The target is a DUF3368 domain-containing protein.

Target sequence: MESKAVIDIGPVIHLTEIKAITTLRIFNEIITPTEVSKELIRSNIIIPEFIKIISVNSGNKKLIEILANQYSLDMGEAEAIALAKQEKMEYLLTDDLDARIVAKKYSLKVHGTVGILIRAFREGIITKEETIKKLRELASESTLYITKTLIEQAVRAITNYKN

Starting antibody Fv, numbered sequentially along each chain: VH: QVQLVQSGAEVKKPGSSVKVSCKASGYTSTLGIIHWVRQAPGQGLEWMGIIYSTYGEAYYNQRFKGRVTITADESTSTAYMELSSLRSEDTAVYYCARLKQYKISIMYWGQGTLVTVSS VL: DIVMTQTPLSLSVTPGQPASISCRSSQSVLLGISYNALHWYLQKPGQSPQLLIYKASNRASGVPDRFSGSGSGTDFTLKISRVEAEDVGVYYCMQSKGNSGTFGQGTKLEIK

Structure prediction before any mutation:
């Protein structure tokens, strides 16, 4: 099975902050639009070599304008959704709640950083103990705004997981 | 664009409570994460707390020792801050501010609500 | 709690001259490898605060490039390369580490 995703800036930042960027290996192909790469560079984040930077075609500029203006998405989010449609990607990876809602309207599956960690655990990329540690590090060591309740719910789900 | 509109000015007596509302309007999909900040006359900004509106989960500055309660109603896109056991020192302009997740810590501010506590 | 200390608390600047404001935190506000949960706000007279700089060095939308931020960990600086009359107001640094927040005392900038 081939899992393909477009990634927004959020999961790159947050996985980098907790030293878990390799959990993105659950996807066979990850691409990101040019605007997200510019934002990552401005934030002094090294873009992993396995993430390919792809430009959104001029034919999708109107879609980007609609996403930015009508749905109030920033340019990186708007480009990420447009790129996912352009390249027929299955997933959008984002931590922004507005972008997640809009992506679902465009029939994209969505993972945030928490979802990426849980999936990486279920696919055997990281151990149960490592997953719990990384989930707690999201709350204490990352710039992700997330509630303690959501983190503890995820920890319980990992703890109770049976193969 | 997001607009935050706060309830009007209030005059309160010591020992009473005040509840300030903050309504989000415009092209937002969610109320989001709302900070509450106050500013006494001639003083600096003081952080009161935040709420994750989707989850109803709030976190507070310990200086208020449980006198502050922050809530949200997503169905009306409105956040609330209630401050109880009011003292004259609570006279201030109270602001709400909306945070866009990971890119900007506080992006949109309400117009402020003056709360005056006097006998 | 993280305490934020600004210096100076008051600044009087001739138009066209540079200005510099320092902010120090009692604990590191660095998150992960390179993210500082440190932001700068300007409150002009009679207005709500407005964001100038986020994550120590990033200018917010619409902020002129004469404003710049630098620093990491515990020591941060806001610089205005050429002060203009519209820059008058009170400047605040703010930390947002975790689910908390703290403002510095503020620096009042006036024109000579």
């Amino acid at each position: 099975m081939e899992s393909k995703a477009v990634i927004d800036i959020g999961p790159v930042i947050h996985l980098t902050e907790i030293k878990a960027i390799t959990t993105l290996r659950i996807f066979n192909e990850i691409i990101t639009p040019t605007e997200v790469s510019k934002e990552l560079i401005r934030s002094n984040i090294i873009i992993p070599e396995f993430i390919k930077i792809i430009s959104v075609n001029s034919g999708n500029k109107k879609l980007i304008e609609i996403l930015a203006n009508q749905y109030s998405l920033d340019m990186g989010e708007a480009e990420a959704i447009a790129l996912a449609k352009q390249e027929k990607m299955e997933y959008l990876l984002t931590d922004d709640l507005d972008a997640r809602i809009v992506a679902k309207k465009y029939s994209l599956k969505v993972h945030g950083t928490v979802g990426i960690l849980i999936r990486a655990f279920r696919e055997g990329i990281i151990t149960k103990e490592e997953t719990i540690k990384k989930l707690r590090e999201l709350a204490s060591e990352s710039t992700l705004y997330i509630t303690k309740t959501l983190i503890e719910q995820a920890v319980r789900a990992i703890t109770n997981y049976k193969n | 664009q997001v607009q935050l509109v706060q309830s009007g000015a209030e005059v309160k007596k010591p020992g009473s409570s005040v509840k300030v509302s903050c309504k989000a309007s415009g092209y937002t999909s969610t109320l989001g994460i709302i900070h509450w900040v106050r500013q006494a006359p001639g003083q600096g900004l003081e952080w009161m707390g935040i709420i994750y509106s989707t989850y109803g989960e709030a976190y507070y500055n310990q200086r208020f020792k449980g006198r502050v309660t922050i809530t949200a109603d997503e169905s009306t896109s409105t956040a609330y801050m209630e401050l109880s056991s009011l003292r004259s020192e609570d006279t201030a302009v109270y602001y709400c501010a909306r945070l866009k997740q990971y890119k900007i810590s506080i992006m949109y501010w309400g117009q402020g609500t003056l709360v005056t506590v006097s006998s | 709690d993280i305490v934020m200390t600004q210096t100076p608390l008051s600044l009087s600047v001739t138009p066209g001259q540079p200005a510099s404001i320092s902010c120090r935190s009692s604990q590191s506000v660095l998150l992960g490898i390179s993210y500082n949960a440190l932001h700068w706000y300007l409150q002009k007279p009679g207005q709500s605060p407005q964001l100038l700089i986020y994550k120590a060095s990033n200018r917010a939308s619409g902020v002129p490039d004469r404003f710049s931020g630098s620093g990491s960990g515990t020591d941060f600086t806001l610089k205005i390369s050429r002060v203009e009359a519209e820059d008058v107001g009170v400047y605040y640094c703010m930390q947002s580490k975790g689910n908390s927040g703290t403002f510095g005392q503020g620096t009042k900038l006036e024109i000579k």

All structures and binding outcomes here are computed predictions, and none is measured.

Does the VH Y102→R candidate retain, exceed or fall short of the binding of the starting design?

Prediction: It exceeds it by a wide margin and becomes the running best. The tyrosine hydrogen-bonds to target D8 and rests against I9 and G10. Arginine stays against target I9, forms salt bridges with D8, E39 and D74, and also meets E77 and D96. A long, positively charged side chain probably suits this cluster of carboxylates much better than a neutral ring.

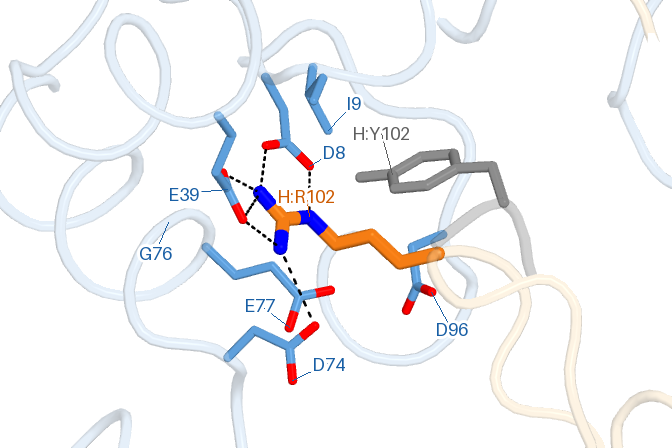
VH Y102→R among target D8, E39, D74 and D96, with the old side chain gray, the new one orange and target residues blue. Here and below, any dashes link polar atoms that lie close in one sampled model; only those that persist from model to model count as bonds in the text.

Is VH R102→S an upgrade?

Prediction: No, a large downgrade. Serine offers a hydrogen bond to target D74 in place of the arginine's salt bridges, and VH K100 loses its pairing with target D98. Polarity alone seems insufficient at a site that calls for reach and charge.

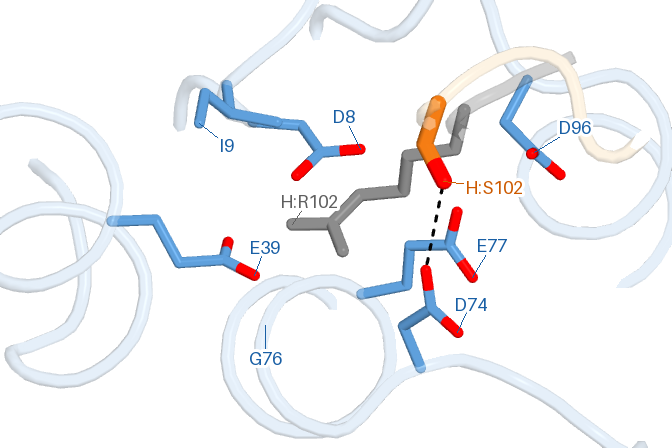
VH R102→S beside target D8, E39 and D74.

If VH Q101→R and VL G32→K go into the binder, is the complex more or less stable?

Prediction: Less stable. The glutamine lies against target D96 and bonds to the L97 backbone, whereas arginine turns to the backbones of D95 and Y145. The lysine adds a salt bridge to target E141, which glycine only grazes, but VL Y35 leaves target T143. Extra positive charge evidently does not always help, though neither swap can be blamed alone.

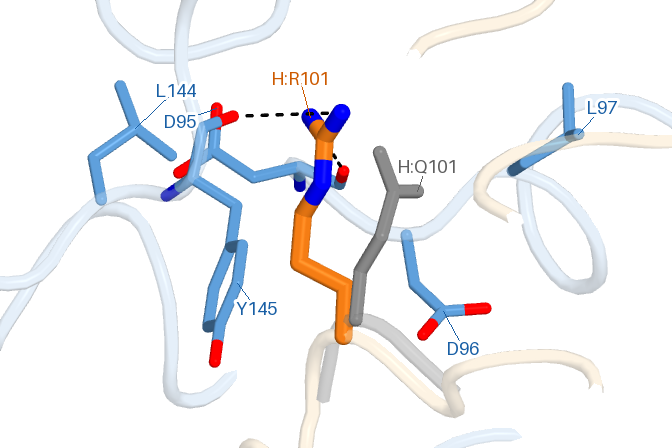
VH Q101→R near target D95, D96, L97 and Y145.

True or false: a candidate with VH Y52→L and VH Q101→F outperforms the running best in binding the target.

Prediction: False, it underperforms badly. The tyrosine lies along target Y145, I146 and T147 and hydrogen-bonds to the I146 backbone, while leucine hardly reaches this loop. Phenylalanine fits against target D95, D96, L144 and Y145, but its ring cannot replace glutamine's hydrogen bond. Either loss could contribute.

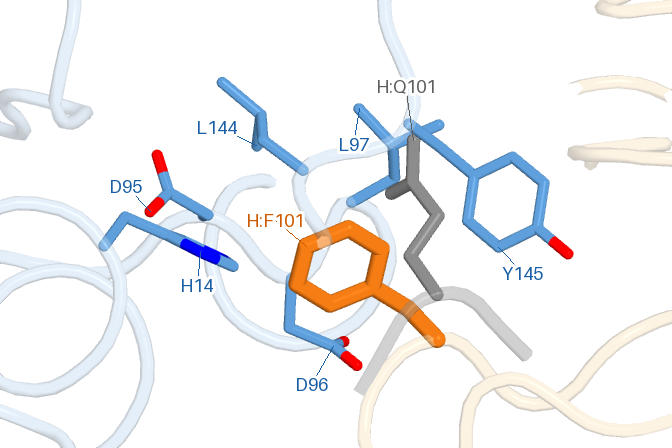
VH Q101→F near target D95, D96, L144 and Y145.

Do VH G32→A, VH E57→D and VH R102→Y leave the target bound more firmly than the running best does?

Prediction: No, far less firmly. Alanine gains contact with target L97, and aspartate engages T147 and T149 much as glutamate does. Tyrosine hydrogen-bonds to target E39 and D74 but gives up the salt bridges. That is the likeliest cause, since tyrosine also trails arginine when VH 102 is the only difference.

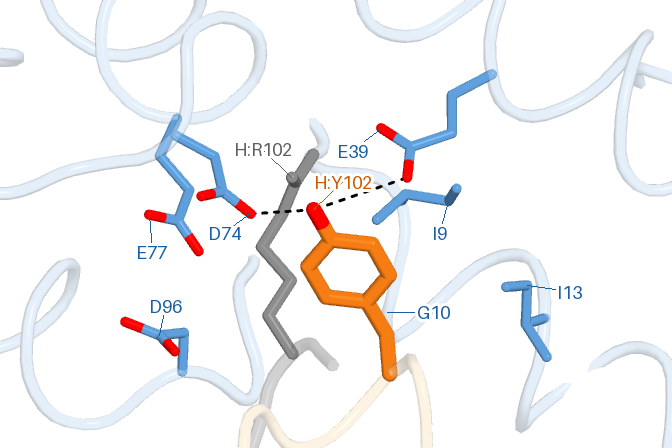
VH R102→Y beside target I9, E39 and D74.

Does the VL N99→I candidate retain, exceed or fall short of the binding of the running best?

Prediction: It falls short. Asparagine only brushes target Y145 and I146, and isoleucine makes no lasting contact. The cost may be indirect, because VH Y52 loses its hold on target I146 and VH Y59 loses its bond to the backbone of target K148.

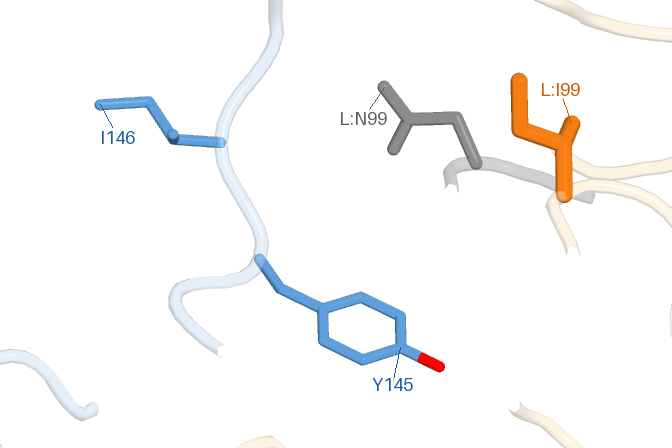
VL N99→I with target Y145 and I146.

Is the pairing of VH Y55→D and VL L31→W an upgrade?

Prediction: Yes, an upgrade, and both swaps join the running best. Aspartate trades the tyrosine's contact with target L150 for a hydrogen bond to T147. Tryptophan keeps the leucine's contact with target T143, and its broader ring extends to Y145. Both plausibly improve the fit around the same target loop, so the credit cannot be divided.

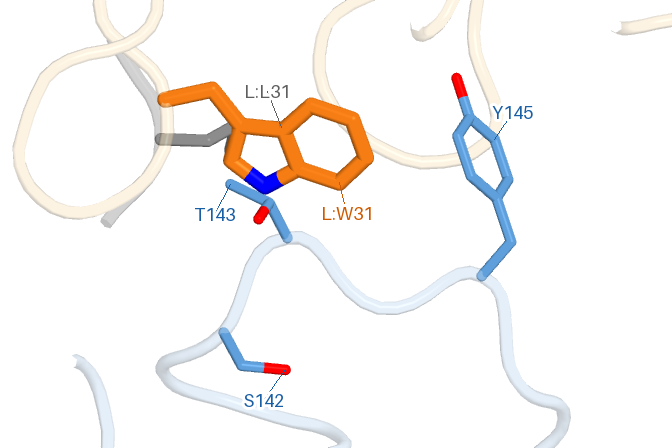
VL L31→W beside target S142, T143 and Y145.

With VH R102→M in the binder, is the complex more or less stable?

Prediction: Less stable. Methionine settles against target I9, G10 and H14, leaving D8, E39 and D74 without the arginine's salt bridges. It is long and flexible but neutral, which suggests that length cannot stand in for charge.

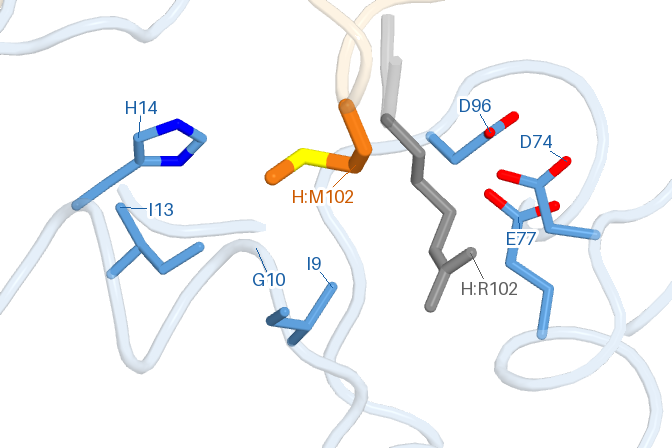
VH R102→M near target I9, G10, H14 and D74.

True or false: combining VH Y52→V, VH Q101→N and VL W31→N gives better binding than the running best.

Prediction: False, it gives much weaker binding. Valine keeps only target T147 from the tyrosine's contacts, and the VL asparagine loses the tryptophan's close fit on target T143 and Y145. The VH asparagine meets target D96, which glutamine only skims in the running best. Removing both aromatic rings from target Y145 is the probable cost.

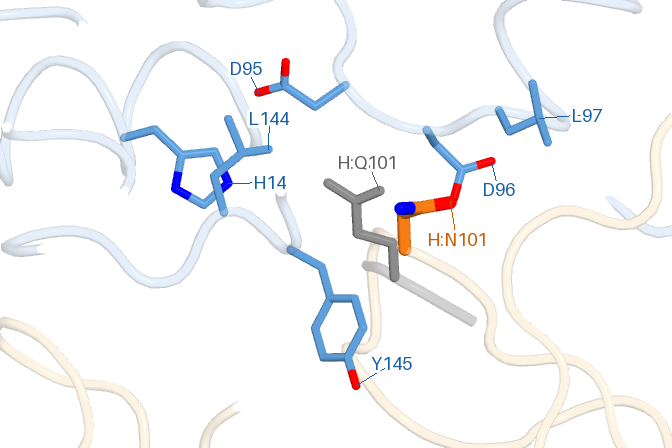
VH Q101→N near target D95, D96 and Y145.

Is the target held more firmly with VH T28→I, VH Y59→F and VL I33→H?

Prediction: No, about as firmly, so the running best stands. VH 28 shifts from target I101 to D98 and V102, and VH 59 loses a faint touch on target T147 and K148. Histidine gives up the VL isoleucine's contacts with target T16, E17 and I45. These contacts may matter little, or the changes may cancel.

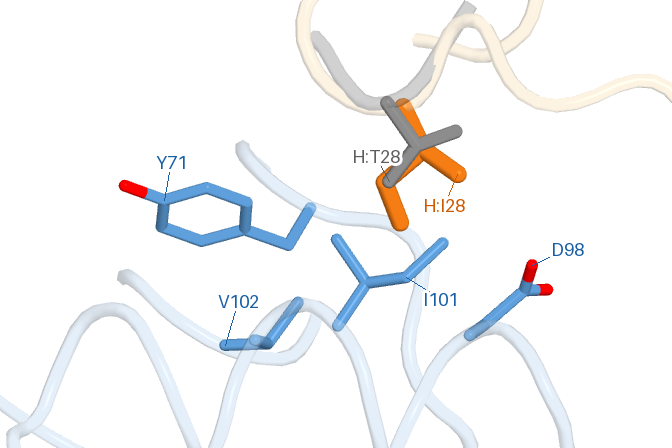
VH T28→I beside target D98, I101 and V102.

Does the VL N99→F candidate retain, exceed or fall short of the binding of the running best?

Prediction: It retains it, and the swap is not kept. The ring rests on target Y145 and I146, which asparagine scarcely reaches. However, VH Y52 loses its contact with target Y145 and its bond to the I146 backbone, so one ring's gain may be offset by the other's loss.

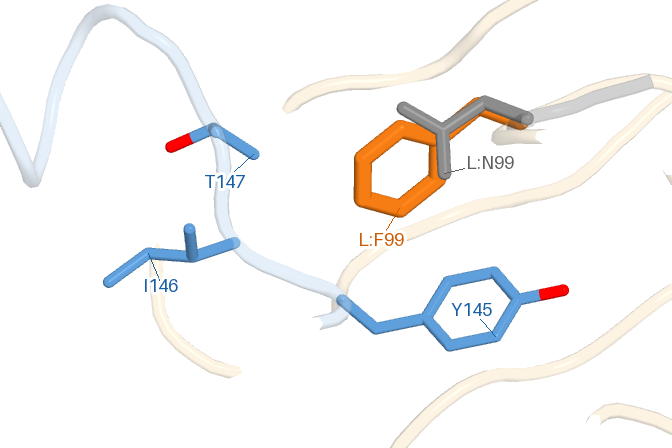
VL N99→F beside target Y145, I146 and T147.

Do VH Y59→F, VH I104→L and VL Y35→S add up to an upgrade?

Prediction: Yes, an upgrade, and all three enter the running best. Leucine touches target T143 as well as the isoleucine's partner, Y145. Serine withdraws from the VL tyrosine's place against target I13 and T143, and phenylalanine stays clear of the target. Nearby, VH Q101 gains contact with target H14 and bonds through its backbone to D96. Less bulk may let the binder's loops settle differently, but no swap is tested alone.

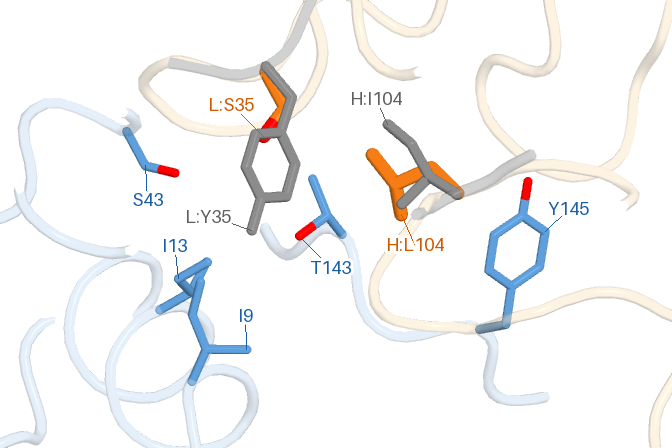
VL Y35→S and VH I104→L near target I13, T143 and Y145.

If VL W31→Y and VL S96→F go in, is the complex more or less stable?

Prediction: About equally stable, and neither swap is kept. Tyrosine covers target T143 and Y145 as tryptophan does, so either ring may serve. Phenylalanine preserves the serine's backbone hydrogen bond to target Y145 and adds side-chain contact, while VH I50 and VH Q101 no longer pack there.

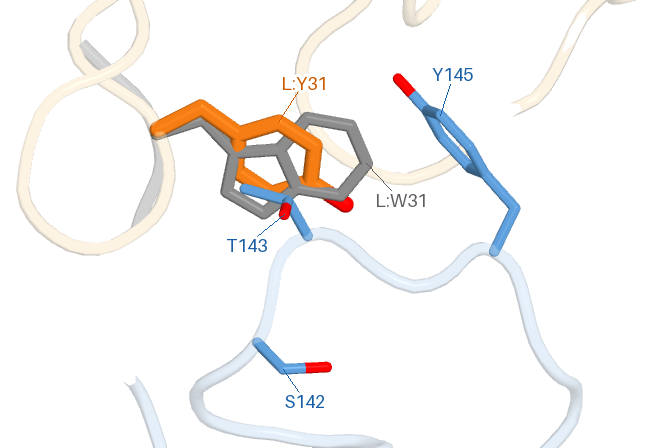
VL W31→Y beside target S142, T143 and Y145.

True or false: a candidate with VH Q101→W and VH L104→R outperforms the running best.

Prediction: False, it underperforms. Tryptophan keeps the glutamine's links to target D96 and Y145 and adds L97, but loses H14, D95, T143 and L144. Arginine retains the leucine's contacts and bonds to the target T143 backbone. Between them, VH R102 loses its salt bridges to target E77 and D96, so the larger neighbours may be disturbing it.

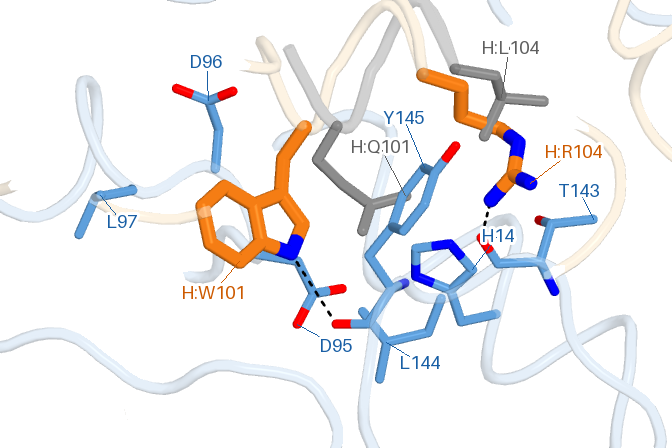
VH Q101→W and VH L104→R near target D96, T143 and Y145.

The best design overall carries VH Y55→D, Y59→F, Y102→R and I104→L, with VL L31→W and Y35→S. It is predicted to bind far better than the start, and its interface is modelled with confidence.

Final sequence: VH: QVQLVQSGAEVKKPGSSVKVSCKASGYTSTLGIIHWVRQAPGQGLEWMGIIYSTDGEAFYNQRFKGRVTITADESTSTAYMELSSLRSEDTAVYYCARLKQRKLSIMYWGQGTLVTVSS VL: DIVMTQTPLSLSVTPGQPASISCRSSQSVLWGISSNALHWYLQKPGQSPQLLIYKASNRASGVPDRFSGSGSGTDFTLKISRVEAEDVGVYYCMQSKGNSGTFGQGTKLEIK

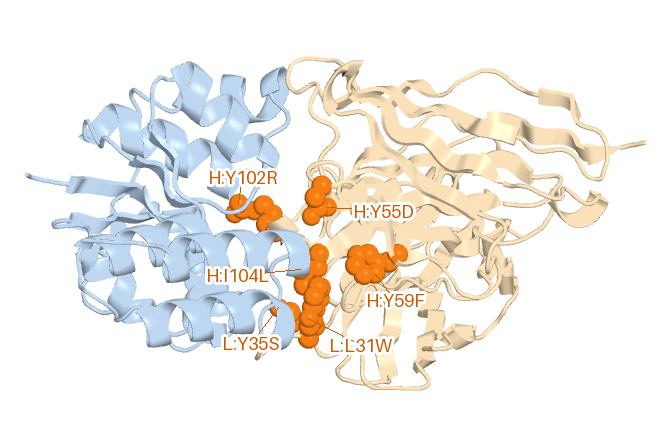
The whole final complex, with the target pale blue, the binder pale orange and side chains that differ from the start as orange spheres.

The predictions favor, above all, arginine at VH 102, facing target D8, E39, D74, E77 and D96. VH R98, K100 and K103 add salt bridges to this acidic surface. They also favor enclosing target Y145 with aromatic rings at VH 52 and VL 31 and aliphatic side chains at VH 33, 50, 99 and 104. Hydrogen-bond acceptors at VH 55 and 57 suit target T147 and T149, while glutamine at VH 101 spans the gap between target D96 and Y145.

The predictions argue against a neutral residue at VH 102 and against isoleucine at VL 99. Shrinking VH Y52 or VL W31, replacing VH Q101 and placing more arginines beside VH R102 also look unfavorable, though that evidence comes only from combined swaps. A new contact seems most useful when it leaves the central salt bridges and the packing around target Y145 in place.